Client: My target is a Uma2 family endonuclease from Streptomycetaceae: MTAEPVMEPAKAMDPVDLLIAFEEASDEPIRPQYIEGMVIVPPQPDDEHNDLGAELYFQLRSAGFRLAGFGNGYRYGPKGEETRALLIPDFYVRHRRPSDVDEAYRKAHKGWYPVDMLALAGEVTSSNHEVDSGPKYRAHAAAGVPVHVLIHRKGDKAYAFSDPVSHEGDPRYKTTSEVKLGNPLPLPSPYPALDTSAPLRG

My starting binder is a nanobody: QVQLQESGGGLVQPGGSLRLSCAASGFPVEDILLSWVRQAPGEGREWVSSISGKTGRTYYADSVKGRFTIARDNVKNTLYLLMDSLKSDDTAVYYCARIDLKTLTTSWGQGTQVTVSS

Where does it sit?

Consultant: Against the target's helix around Ala21, Phe22, Glu24 and Ala25, the acidic loop after it, and an earlier loop around Lys11 and Met13. Numbering is sequential along each chain, with no antibody scheme. All structures and outcomes here are computed, not measured.

Client: In the first round, does K54R compromise recognition of the target?

Consultant: Yes, predicted recognition is compromised. Lys54 in the binder's CDR2 forms a salt bridge with target Asp27, rests against Ala25 and hydrogen-bonds to its backbone. Arginine keeps the charge, but the variant has no reliable placement, so perhaps the broader tip fits less well.

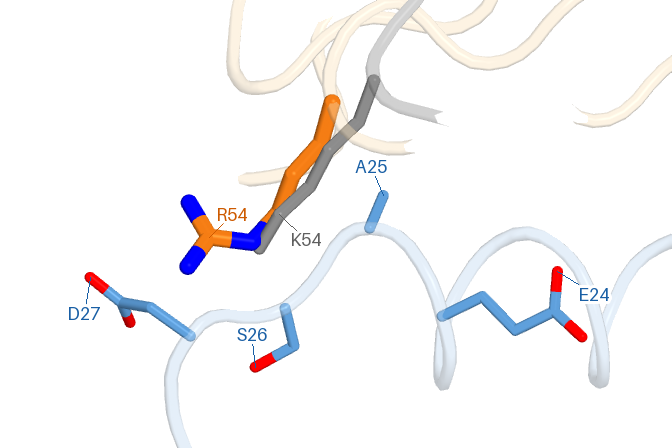
K54R near target Glu24, Ala25, Ser26 and Asp27, with the old side chain gray, the new one orange and target residues blue. Each close-up shows one of several predicted models, with close polar atoms joined by dashes; the discussion ignores those that don't recur across predictions.

Client: Is L104G positive, negative or null for affinity?

Consultant: Negative, the prediction says. Leu104 in the binder's CDR3 lies against target Phe22. Glycine has no side chain to cover that ring, which plausibly explains why the complex becomes uncertain.

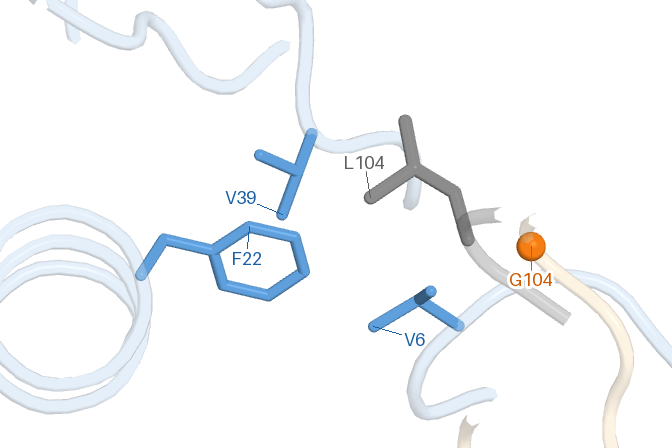
L104G laid onto the earlier design's pose, with target Val6, Phe22 and Val39.

Client: Is binding stronger or weaker with R57N?

Consultant: Weaker, as modelled. Arg57 in the binder's CDR2 makes a salt bridge with target Glu24. Asparagine is shorter and neutral, so it presumably cannot replace that pairing, and no dependable pose emerges.

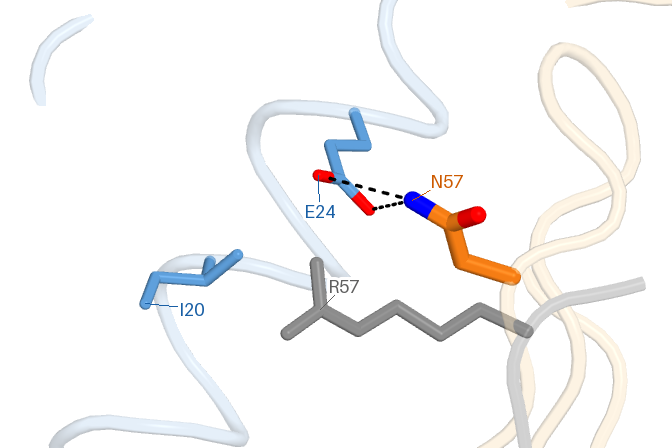
R57N beside target Ile20 and Glu24.

Client: I'm deciding whether to order T55N. Does it bind better or worse than the working design?

Consultant: Far worse; predicted binding drops sharply. Thr55 in the binder's CDR2 both touches target Glu24 and hydrogen-bonds to it. Asparagine can also form hydrogen bonds, but may lack the compact shape needed here. Its own contacts are too uncertain to describe.

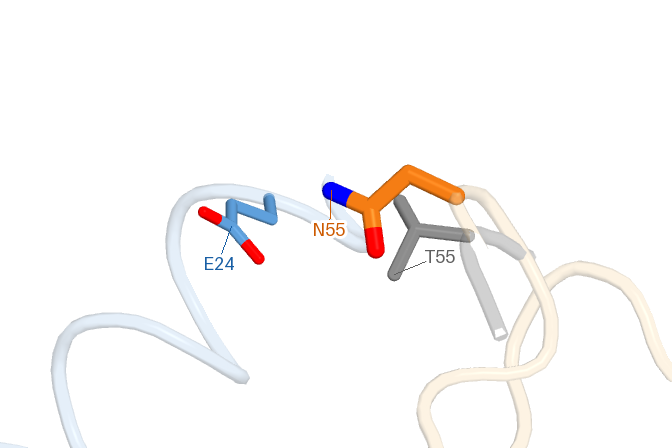
T55N beside target Glu24.

Client: Should I prioritize Y59V?

Consultant: No, computed binding falls a long way. Tyr59 in the binder's CDR2 spans target Met13, Asp17 and Ala21, linking loop and helix. Valine is probably too short to cover that surface, and the variant finds no convincing position.

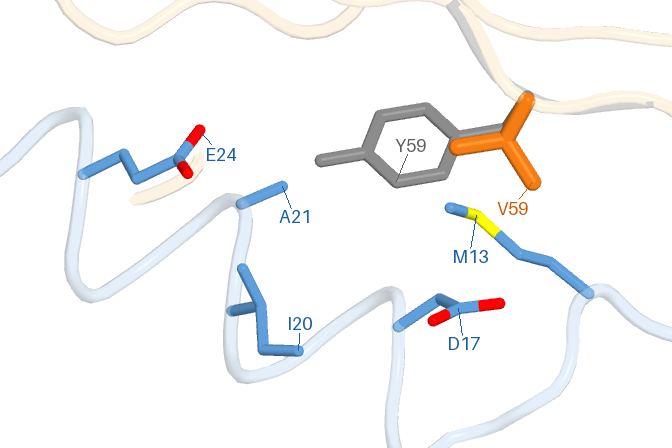
Y59V laid onto the earlier design's pose, with target Met13, Asp17, Ile20, Ala21 and Glu24.

Client: Is L101V worth synthesizing for tighter binding?

Consultant: Yes, binding is predicted to improve. Leu101 in the binder's CDR3 touches target Phe22 and Ala25. Valine keeps both and adds Ser26, while binder Ile99 now meets target Phe22. The smaller side chain may let the loop settle closer. L101V joins the working design.

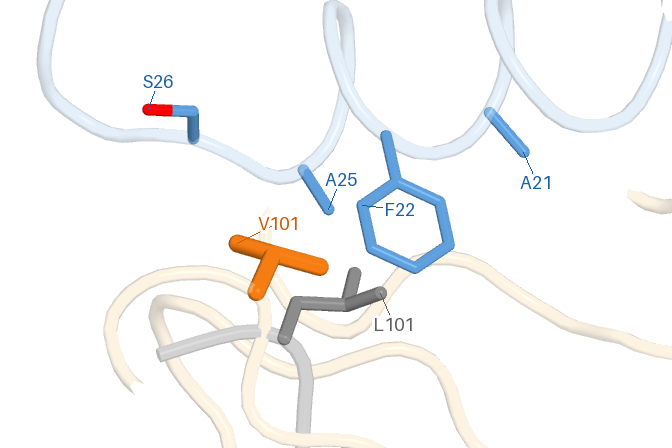
L101V among target Ala21, Phe22, Ala25 and Ser26.

Client: On that background, does L104W compromise recognition?

Consultant: Yes, severely, in the prediction. Binder Leu104 rests on target Phe22, whereas tryptophan leaves the complex poorly defined. Its double ring may be too bulky for the space.

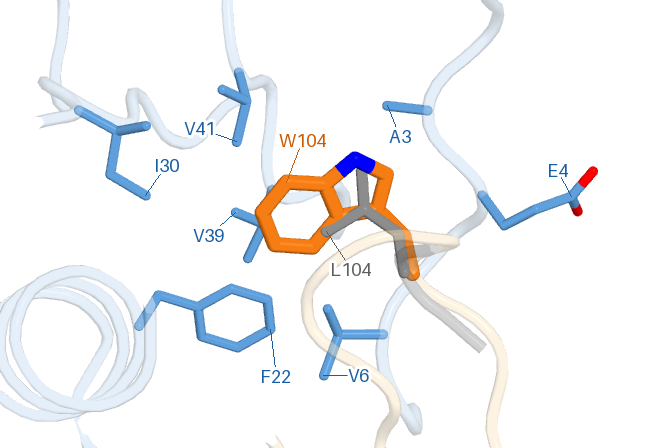
L104W with target residues including Val6, Phe22, Val39 and Val41.

Client: How do you rate L33F for affinity?

Consultant: Strongly negative, as computed. Leu33 in the binder's CDR1 sits against target Ala21. Alanine allows a close approach to the helix, so a rigid phenyl ring probably crowds it. The variant cannot be placed with confidence.

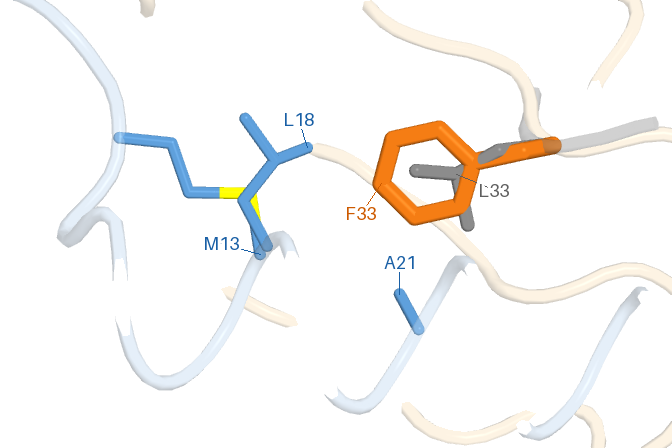
L33F near target Met13, Leu18 and Ala21.

Client: Stronger or weaker for L104M?

Consultant: Much weaker, by prediction. Binder Leu104's contact with target Phe22 gives way to an unresolved arrangement. Methionine is hydrophobic and similar in size, which suggests that leucine's branched shape matters too.

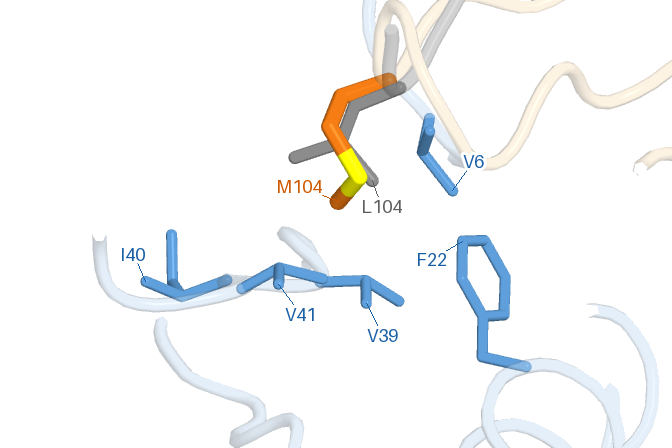
L104M with target Val6, Phe22, Val39, Ile40 and Val41.

Client: If I order S52Y, should I expect better or worse binding?

Consultant: Expect much worse. Ser52 in the binder's CDR2 only grazes target Glu24 and Ala25. With tyrosine there is no trustworthy pose, probably because any gap there is too small for a ring.

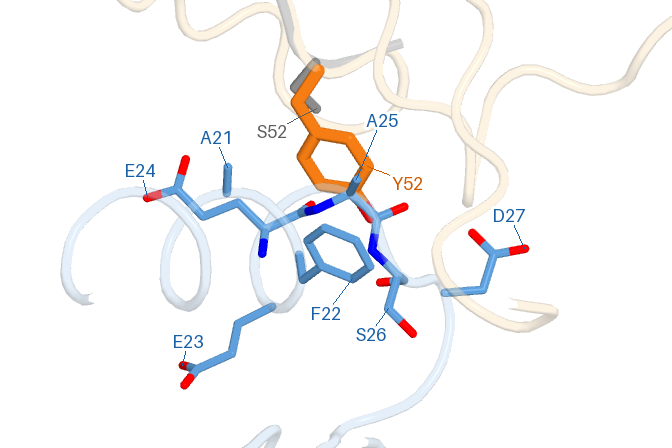
S52Y laid onto the earlier design's pose, with target residues Ala21 through Asp27.

Client: Does D31N deserve priority?

Consultant: Yes, predicted binding rises. Asp31 in the binder's CDR1 hydrogen-bonds to the backbone of target Asp27, but puts two negative charges close together. Asparagine keeps that bond, lies against Asp27 and bonds to its side chain too, and gains a backbone-to-backbone bond with target Ala25. Trading repulsion for a hydrogen-bond donor likely explains the gain. The change is carried forward.

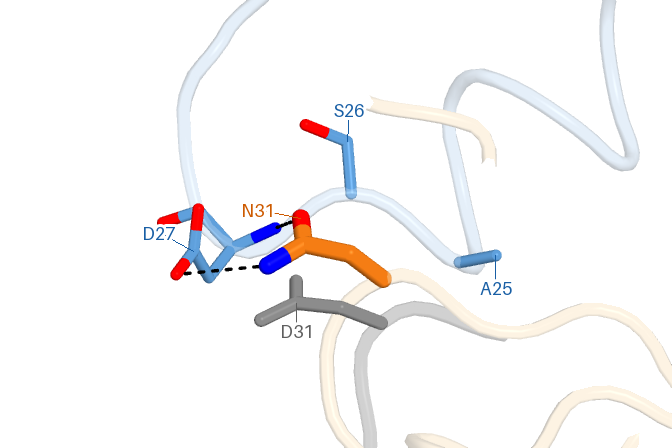
D31N beside target Ala25, Ser26 and Asp27.

Client: Is L104Y worth making if I want tighter binding?

Consultant: No, it is expected to bind worse. In the current working design, Leu104 touches target Phe22 and Val41 and shares a backbone hydrogen bond with Val6. Tyrosine keeps both hydrophobic contacts but loses the bond, perhaps because the ring displaces the backbone.

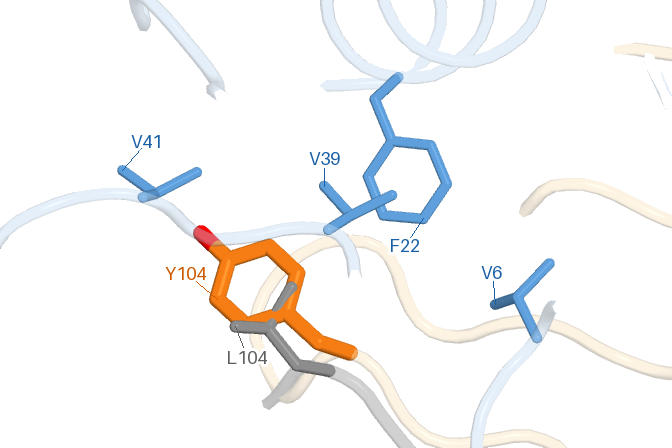
L104Y among target Val6, Phe22, Val39 and Val41.

Client: Does S52V compromise recognition?

Consultant: No, modelled recognition improves. Where binder Ser52 only brushes the helix, valine packs against target Ala21, Glu24 and Ala25. Binder Tyr59 also picks up contact with target Asp17, while binder Arg57 loses its packing against Glu24. Valine seems to fill a gap that tyrosine overfills. The working design takes this change.

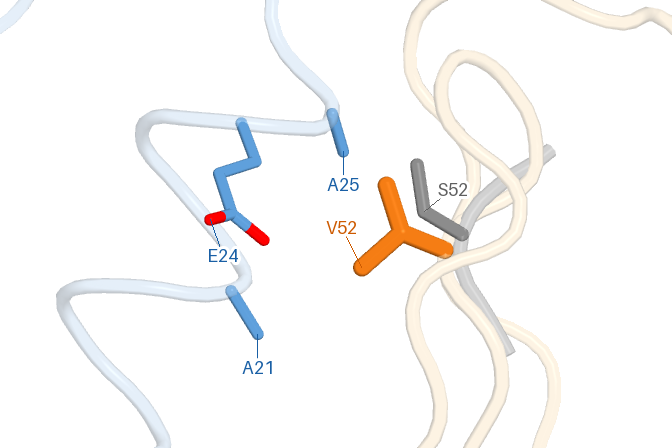
S52V beside target Ala21, Glu24 and Ala25.

Client: Positive, negative or null for N31S?

Consultant: Negative for predicted affinity. Serine loses binder Asn31's hydrogen bonds to target Ala25 and Asp27, and scarcely reaches Ala25. Elsewhere, binder Lys102 loses its salt bridges to target Asp27 and Glu28, binder Tyr59 loses a hydrogen bond to target Glu24, and binder Arg57 comes near the like charge of target Lys110. Serine may be too short to anchor this network, so Asn31 stays.

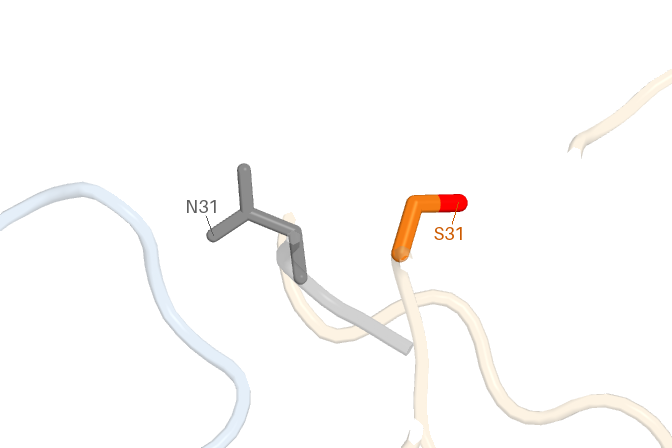
N31S, with the earlier binder laid onto the new pose.

Client: Is K102R stronger or weaker?

Consultant: Neither; predicted binding is about equal. Lys102 in the binder's CDR3 pairs with target Asp27 and Glu28, while arginine holds no consistent contact. The contacts do not explain why that loss costs so little. The working design keeps lysine.

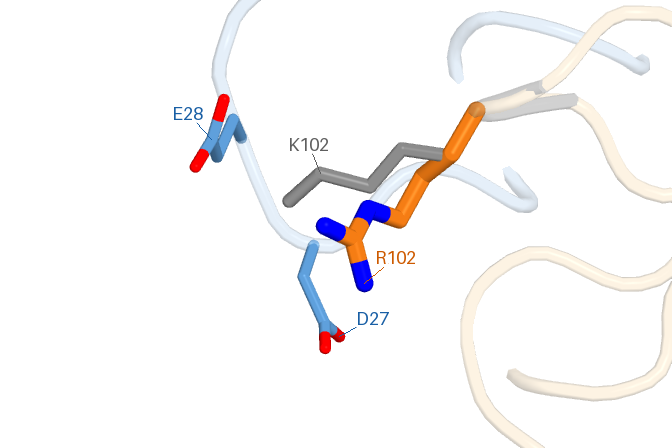
K102R with target Asp27 and Glu28.

Client: Which design comes out best overall?

Consultant: The one carrying L101V, D31N and S52V, predicted to bind far better than the start: QVQLQESGGGLVQPGGSLRLSCAASGFPVENILLSWVRQAPGEGREWVSSIVGKTGRTYYADSVKGRFTIARDNVKNTLYLLMDSLKSDDTAVYYCARIDVKTLTTSWGQGTQVTVSS

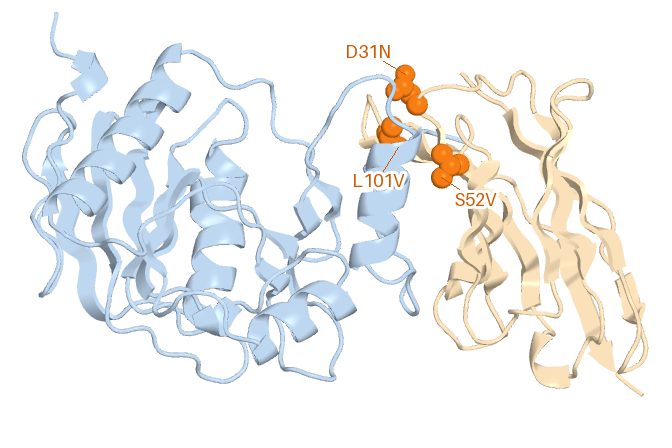
The whole final complex, with the target pale blue, the binder pale orange and the side chains that differ from the start as orange spheres.

Client: So what does this target want from a binder?

Consultant: The predictions favor closely fitted aliphatic side chains over the target's Ala21, Phe22 and Ala25. On the binder, that means valine at 52 and 101 and leucine at 33 and 104, alongside Ile99. Binder Tyr59 extends the cover toward target Met13, and framework residues Arg45 to Trp47 hold the target's Lys11 loop through backbone bonds and packing, though no round varies them.

Around the target's acidic Glu24, Asp27 and Glu28, they favor hydrogen-bond donors and positive charges with suitable reach: binder Asn31, Lys54, Thr55 and Arg57, with lysine or arginine about equal at 102.

They disfavor an acid or a short serine at binder position 31, aromatic rings at 33, 52 and 104, and shortened side chains at 57, 59 and 104. Even mild-looking changes such as K54R, T55N and L104M lower predicted binding, so shape appears to count along with chemical class.